The target is a bacterial protein annotated as an antibiotic biosynthesis monooxygenase, or possibly one domain of it. The site considered here is a patch formed by helices and the loops beside them.

Target sequence: MTAIKDIAKYIRKNPDTEEARIMQSLCESLEQGRAFDLGSIYNMKDKAYNLSIAFIDEWRFDRHVKSRRLGKYLAEKPEDNAAS

The starting binder, a 94-residue minibinder: SEELLREIEEEVERIIREELRGEKLKQLRVKAVLEGGWIEVAILVIVEKNGRLLLLINRLGLPANSEDYEEEKRRIFEHVRSAARDVVEEILRQ

Structure prediction before any mutation:
């Protein structure tokens, strides 16, 4: 959960950057179950790279991250949908 | 029910390794957990294809009802096999 909020914050704070575009593509691909080219994160600055790796790691097998339940909470709760 | 979770992981891994036999499979991880009456399954695949390193993660949640265990087990395996084949099809489409 923490990593998805951190990557979303980075994307919002760095709009129209190549890094934000790649990170958004990563999130979309993983949500849709589509293949993502890992080479695209290869040249990102350390902060963006580390956030992308942390997001992948949290998304893949964290037993505290349950896709169906988390998707319900993110969709139902207006946690950050108002302005951020 | 740890035996069921292990069977799920093994079946998904078997399908993916067999169907992606011709691909450069760099990593395959399957994890199944039972929590709050739900079986959560996560599938991670990394494949090298056409000079690219491709990441694919598929996740699904299945209700685990204890009323009719054998029939529920059959439904669970039908869904997890379908999820494994979705992973295969996405990789082959690349």
């Amino acid at each position: 959960m923490t990593a998805i909020k951190d990557i979303a914050k980075y994307i919002r704070k760095n709009p129209d950057t190549e890094e934000a575009r790649i990170m958004q593509s990563l999130c979309e691909s993983l949500e849709q179950g589509r293949a993502f080219d890992l080479g695209s994160i290869y040249n990102m600055k350390d902060k963006a790279y580390n956030l992308s790796i942390a997001f992948i790691d949290e998304w893949r097998f964290d037993r505290h991250v349950k896709s169906r339940r988390l998707g319900k909470y993110l969709a139902e709760k207006p946690e950050d949908n108002a302005a951020s | 029910s740890e035996e069921l979770l292990r069977e799920i992981e093994e079946e998904v891994e078997r399908i993916i390794r067999e169907e992606l036999r011709g691909e450069k499979l760099k990593q395959l991880r399957v994890k199944a957990v039972l929590e709050g009456g739900w079986i959560e399954v996560a599938i991670l695949v990394i494949v090298e294809k056409n000079g690219r390193l491709l990441l694919l993660i598929n996740r699904l949640g299945l209700p685990a009802n204890s009323e009719d265990y054998e029939e529920e087990k059959r439904r669970i395996f039908e869904h997890v096999r379908s999820a494994a084949r979705d992973v295969v099809e996405e990789i082959l489409r690349q």

The structures are computed, and every effect on binding is a judgment from a model's rating of the interface, not a measurement.

In the starting model, the binder's third strand lay along a target loop. Binder Leu53 and Leu55 made backbone hydrogen bonds with target Leu38 and Phe36, respectively, while binder Leu55 and Ile57 met hydrophobic side chains. Each mutant was made from the running best, initially this design, and compared with it. Substitutions always refer to the binder.

The first mutant, Ala42→Arg + Leu55→Met + Arg59→Glu + Glu90→Asp, was predicted to weaken binding greatly. Leu55 had nestled among target Leu30, Leu38 and Ile56, while binder Arg59 and Glu90 had hydrogen-bonded to the target's backbone. The mutant could not be placed reliably, so no single cause could be identified.

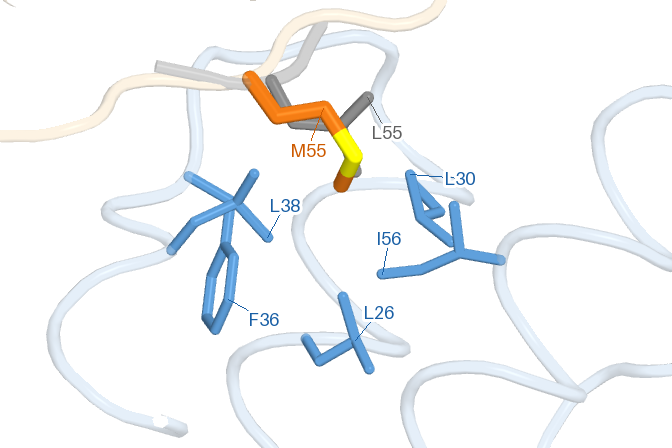
Leu55→Met near target Leu30, Leu38 and Ile56, with the old side chain gray, the new one orange and target residues blue. Dashes in these pictures mark polar contacts in a single prediction; the discussion ignores those that don't recur across predictions.

Glu40→Tyr raised predicted affinity and became the running best. On the second strand, the glutamate had rested against target Lys66, whereas the tyrosine only grazed target Val65. Binder Glu90 gained contact with target Ala35, but binder Ala42 and Ile46 lost contacts. These shifts do not readily explain the improvement.

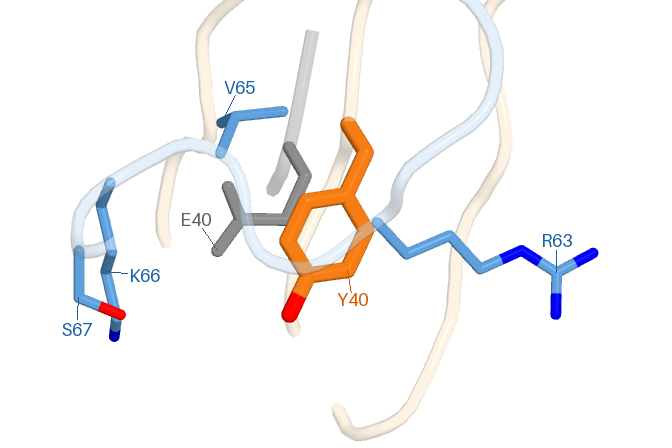
Glu40→Tyr beside target Arg63, Val65 and Lys66.

With Trp38→Tyr + Leu44→Phe + Arg52→Ala + Leu55→Phe, predicted affinity fell sharply. Binder Leu44 had touched target Arg60, binder Arg52 had met target Asp37, and binder Leu55 had filled the hydrophobic patch. No dependable model of the complex emerged to separate the effects.

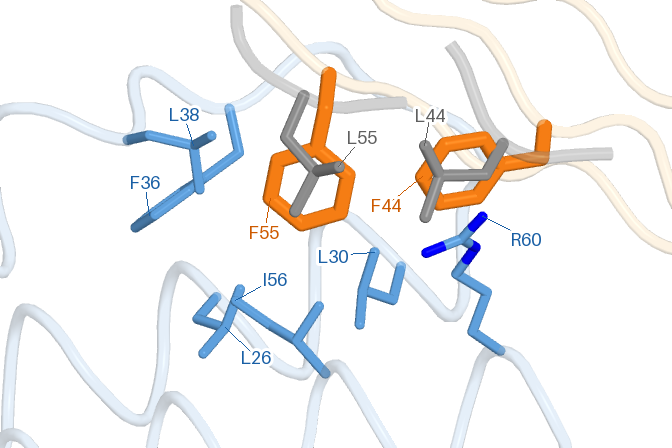
Leu55→Phe and Leu44→Phe with target Leu30, Leu38, Ile56 and Arg60.

Tyr40→Trp + Ala42→His + Arg59→Leu + Glu90→Gln gave a much poorer predicted binder, with no trustworthy placement. A leucine side chain cannot supply the hydrogen bond that binder Arg59 had made to the backbone of target Trp59, though that was only one possible cause.

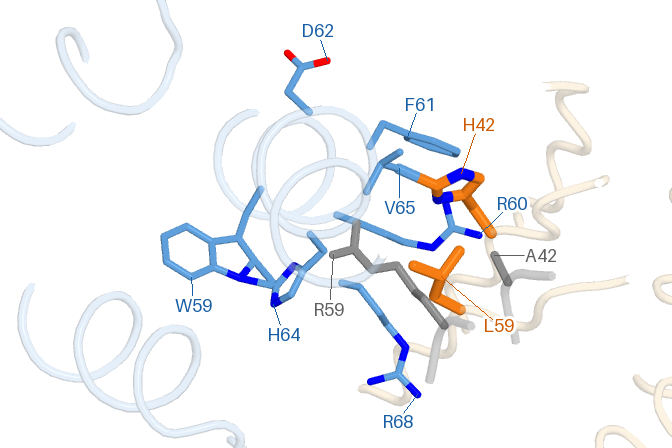
Arg59→Leu and Ala42→His near target Trp59, Arg60 and Val65.

Leu54→Lys + Leu60→Met lowered predicted affinity steeply. Leu54 had leaned on target Asp37, and the lysine merely brushed it despite their opposite charges. The methionine lost the old leucine's faint touch with target Val65. Binder Leu55, Arg59 and Glu90 also lost contacts, suggesting a disturbance beyond the substituted positions.

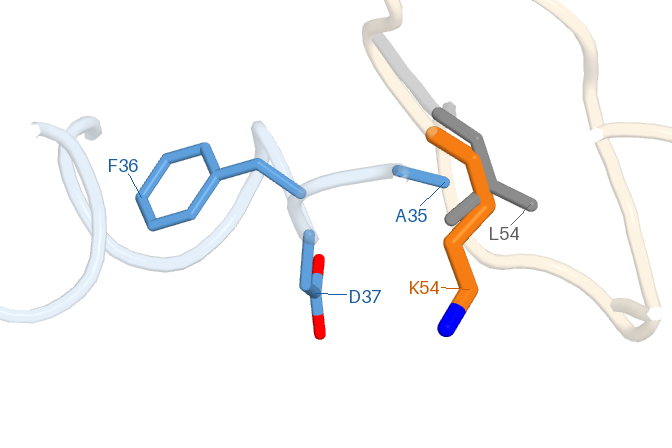
Leu54→Lys beside target Ala35, Phe36 and Asp37.

Arg52→Leu + Leu56→Pro was predicted to weaken binding severely, and its placement was uncertain. Binder Leu56 had covered target Gly33, Arg34 and Ala35. Proline lacks a backbone NH and fits strands poorly, so it may have distorted the binding strand, although removing the arginine beside target Asp37 could also have mattered.

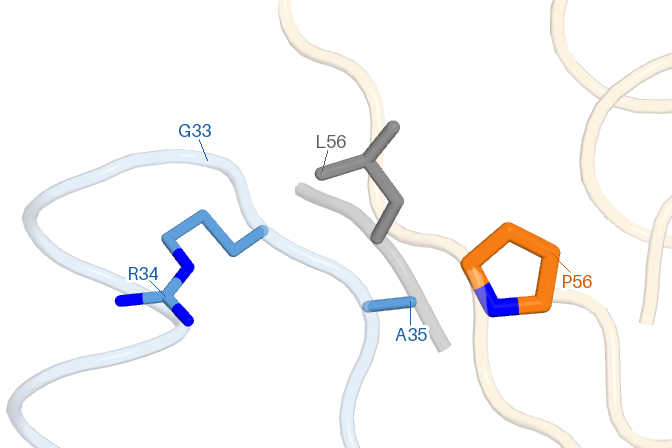
Leu56→Pro beside target Gly33, Arg34 and Ala35.

Glu90→Asp alone made a far poorer predicted binder. From the binder's second helix, the glutamate had reached target Arg34 and Ala35 and hydrogen-bonded to the Ala35 backbone. Aspartate lost that bond and only skimmed target Gly33 and Arg34. Since the charge was unchanged, reach was probably what mattered.

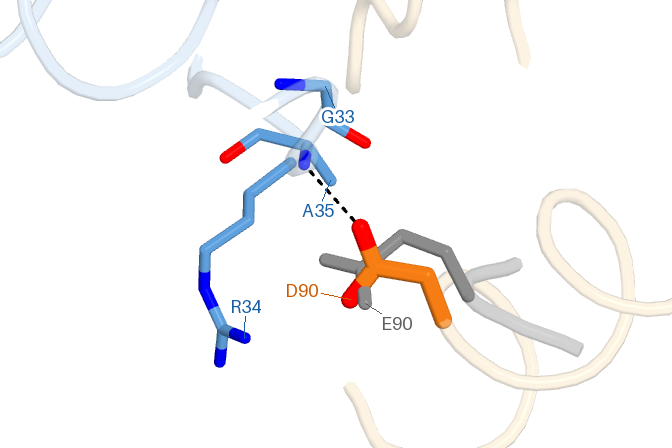
Glu90→Asp near target Gly33, Arg34 and Ala35.

For Arg29→Lys + Glu35→Trp + Glu90→Tyr + Gln94→Asp, predicted affinity dropped a long way, leaving no reliable arrangement to inspect. The substitutions removed both binder Glu35, which had formed a salt bridge with target Arg63, and the glutamate bonded to target Ala35. Either loss could have contributed.

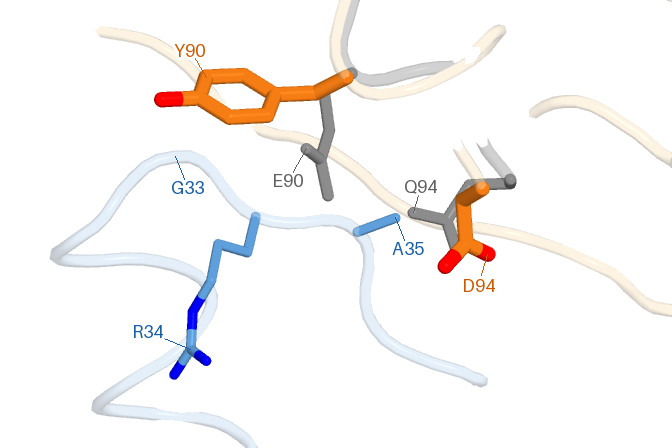
Glu90→Tyr and Gln94→Asp, laid onto the earlier design's pose, with target Arg34 and Ala35.

Leu54→Asp + Leu55→Gly was a much poorer predicted binder and could not be positioned with confidence. Glycine removed the side chain that had met target Leu30, Leu38 and Ile56, while aspartate put a negative charge where leucine had touched target Asp37. Lost packing and repulsion were both plausible.

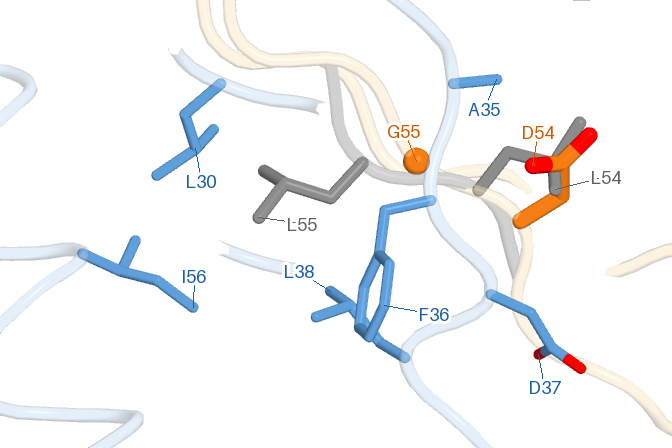
Leu55→Gly and Leu54→Asp with target Leu30, Asp37, Leu38 and Ile56.

Lys31→Arg + Leu44→Ile + Leu55→Val + Arg59→Ser cut predicted affinity heavily. The binder shifted, and its new arginine reached target Phe61, while the isoleucine stayed against target Arg60. Valine kept the backbone bond but lost target Leu30 and Ile56, and serine gave up target Trp59 and Val65. The shorter side chains may have held the strand less securely.

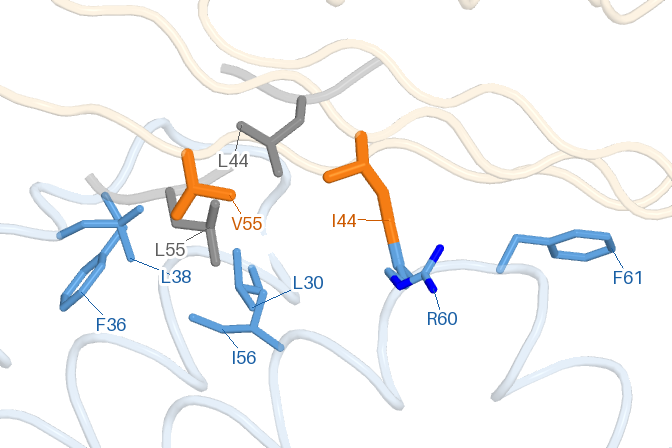
Leu55→Val and Leu44→Ile with target Leu30, Leu38, Ile56 and Arg60.

Leu53→Glu + Leu54→Ile + Leu55→Ile + Arg59→Gln was predicted to weaken binding considerably. The strand's backbone bonds survived, and binder Glu53 added a hydrogen bond to target Tyr42. However, binder Ile55 lost target Leu30 and Ile56, and binder Gln59 kept its hydrogen bond without lying against target Trp59 or Val65. The added bond apparently could not offset the other changes.

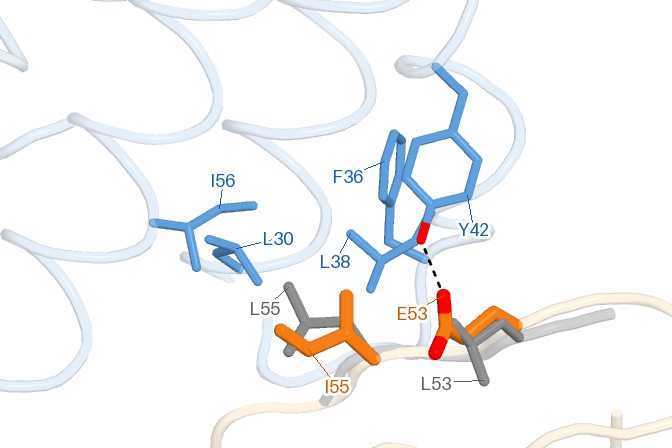
Leu55→Ile and Leu53→Glu with target Phe36, Leu38 and Tyr42.

Arg29→Glu + Leu44→Phe + Asn58→Lys + Arg59→His was predicted to strengthen binding and became the running best. On the first strand, Arg29 had sat near the similarly charged target Arg60, and glutamate replaced that pairing with a salt bridge. Binder Phe44 still met target Arg60, binder His59 preserved the arginine's hydrogen bond and packing, and binder Lys58 made no lasting contact. The charge reversal was an appealing explanation, but it was not tested alone.

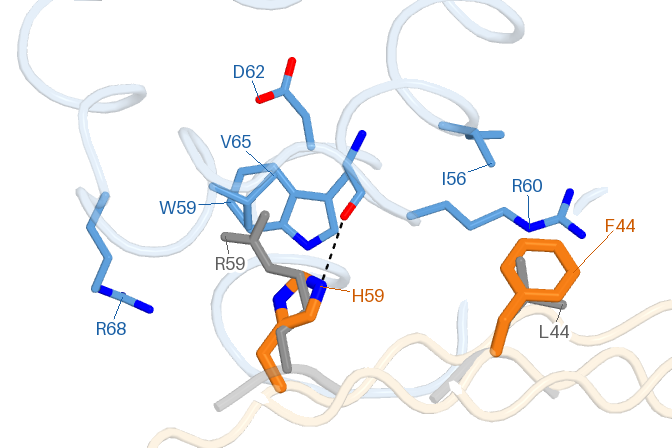
Arg59→His and Leu44→Phe with target Trp59, Arg60 and Val65.

Leu34→Glu left predicted affinity essentially unchanged and was not kept. Neither side chain at this first-strand position consistently touched the target, which probably explained the indifference.

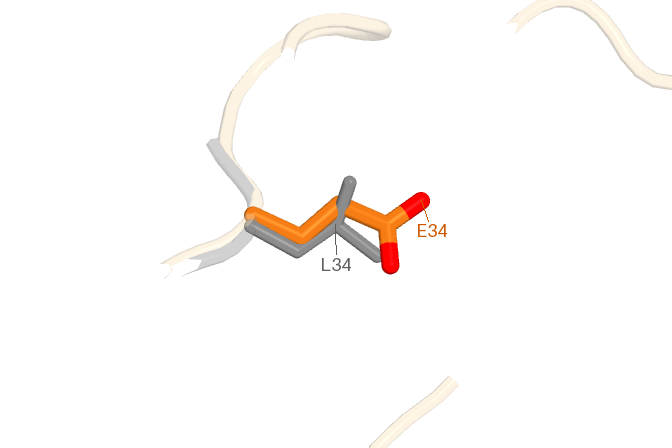
Leu34→Glu, with no target residue close enough to be drawn.

With Val33→Ala + Ala42→Thr, predicted affinity rose, and the mutant became the running best. The alanine contacted target Arg63, which the valine had not, while the threonine, like its predecessor, only brushed target Arg60. Binder Tyr40 now lay against target Arg63 and His64, and binder Glu35 gained a hydrogen bond to that histidine. Together, the substitutions may have let this target loop settle closer.

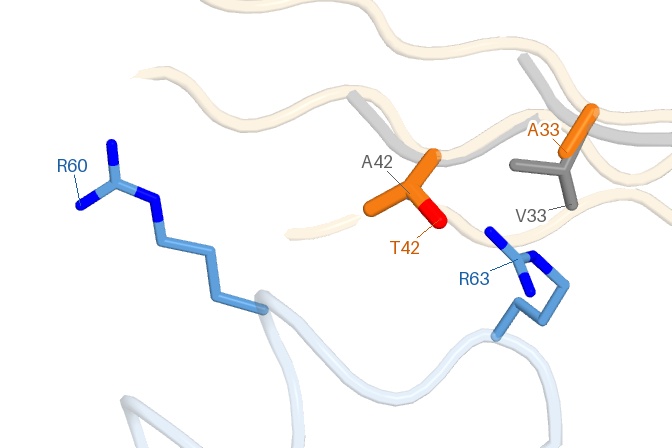
Val33→Ala and Ala42→Thr with target Arg60 and Arg63.

Tyr40→Phe + Phe44→Trp + Arg52→Gln + His59→Tyr produced a far poorer predicted binder. The tryptophan added contact with target Ile56, and the glutamine hydrogen-bonded to target Asp37. But binder Phe40 lost target His64, and binder Tyr59 left target Trp59 and Val65, bonding to the backbone of target Arg63 instead. Those losses may have outweighed the gains.

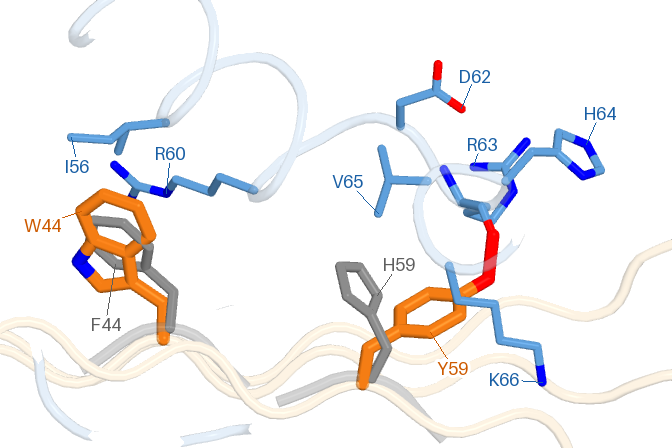
His59→Tyr and Phe44→Trp with target Ile56, Arg60, Arg63 and Val65.

Leu55→Phe by itself lowered predicted affinity. The ring kept the leucine's contacts and also reached target Leu26 and Phe36, so the contacts did not explain the decline. The patch may accommodate an aliphatic side chain more comfortably than a bulky ring.

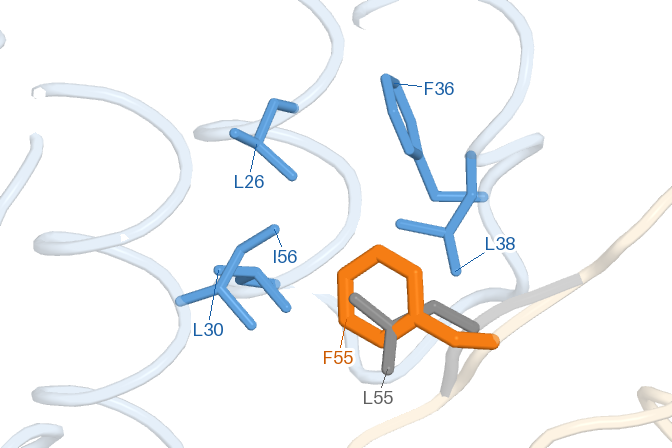
Leu55→Phe among target Leu26, Leu30, Phe36, Leu38 and Ile56.

Glu35→Ser + Leu53→Ile + Leu55→Ile + His59→Tyr was predicted to weaken binding. Both isoleucines maintained the strand's backbone bonds. Serine, however, lost the salt bridge to target Arg63 and the hydrogen bond to target His64, and tyrosine again abandoned target Trp59, making these the likelier causes.

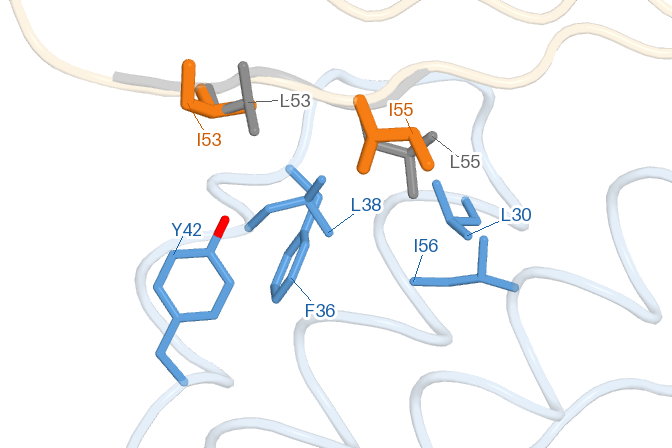
Leu55→Ile and Leu53→Ile with target Leu30, Phe36 and Leu38.

Leu55→Ile alone made no appreciable difference to predicted affinity and was not adopted. Isoleucine kept the backbone bond and the contact with target Leu38, trading target Leu30 and Ile56 for Phe36. This tolerance suggested that the earlier mutants containing it had suffered mainly from their other substitutions.

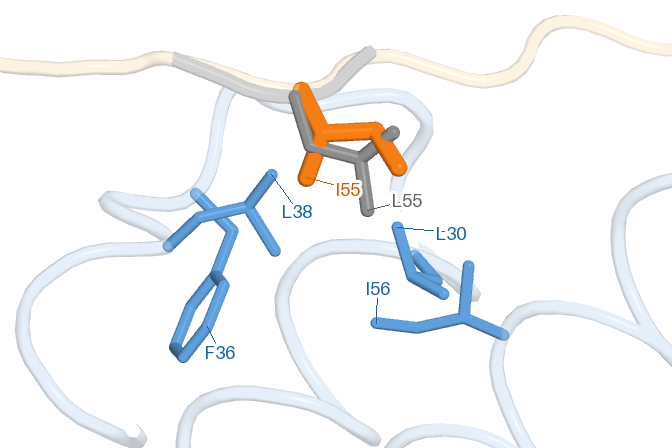
Leu55→Ile among target Leu30, Phe36, Leu38 and Ile56.

Glu35→Arg + Leu55→Tyr sent predicted affinity far down, and no credible placement was found. Arginine put a positive charge where glutamate had paired with target Arg63, and tyrosine brought a large, polar-tipped ring to the hydrophobic patch. Either could have been disruptive.

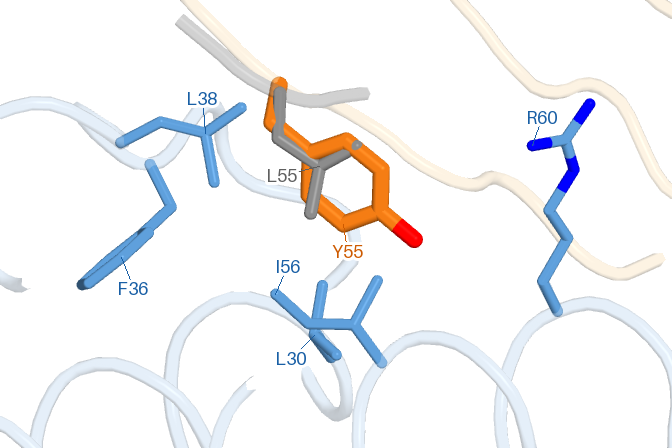
Leu55→Tyr near target Leu30, Leu38 and Ile56.

The overall best design carried Arg29→Glu + Val33→Ala + Glu40→Tyr + Ala42→Thr + Leu44→Phe + Asn58→Lys + Arg59→His. It was a far better predicted binder than the start, with a confidently modelled interface.

Final sequence: SEELLREIEEEVERIIREELRGEKLKQLEVKAALEGGWIYVTIFVIVEKNGRLLLLIKHLGLPANSEDYEEEKRRIFEHVRSAARDVVEEILRQ

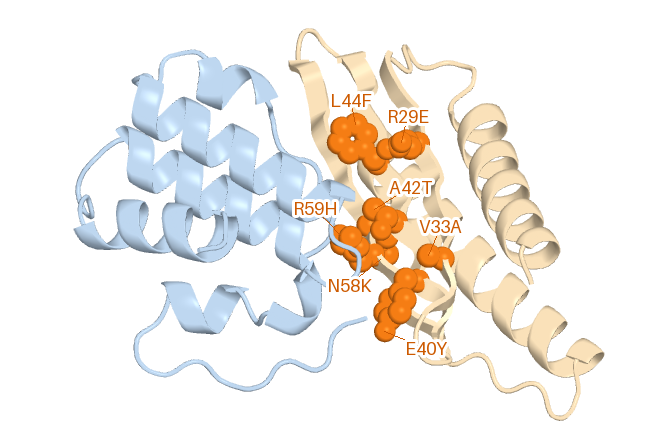
The whole final complex, with the target pale blue, the binder pale orange and side chains that differ from the start as orange spheres.

The predictions favor a binder strand that pairs with the backbone of target Phe36 and Leu38 and presents hydrophobic side chains, as binder Leu53, Leu55 and Ile57 did. Binder position 55 suited leucine or isoleucine better than phenylalanine. Position 90 needed glutamate's reach to the backbone of target Ala35, and aspartate was a poor replacement.

At the other end of the site, the best design paired binder Glu29 and Glu35 with target Arg60 and Arg63, laid binder Tyr40 against target Arg63 and His64, and had a small residue at binder position 33. Histidine or arginine at binder position 59 both touched target Trp59 and bonded to its backbone. The predictions argue against giving up that dual role, placing like charges opposite the target's charged residues, or putting proline or glycine in the binding strand, although those lessons came from combined substitutions and are less certain.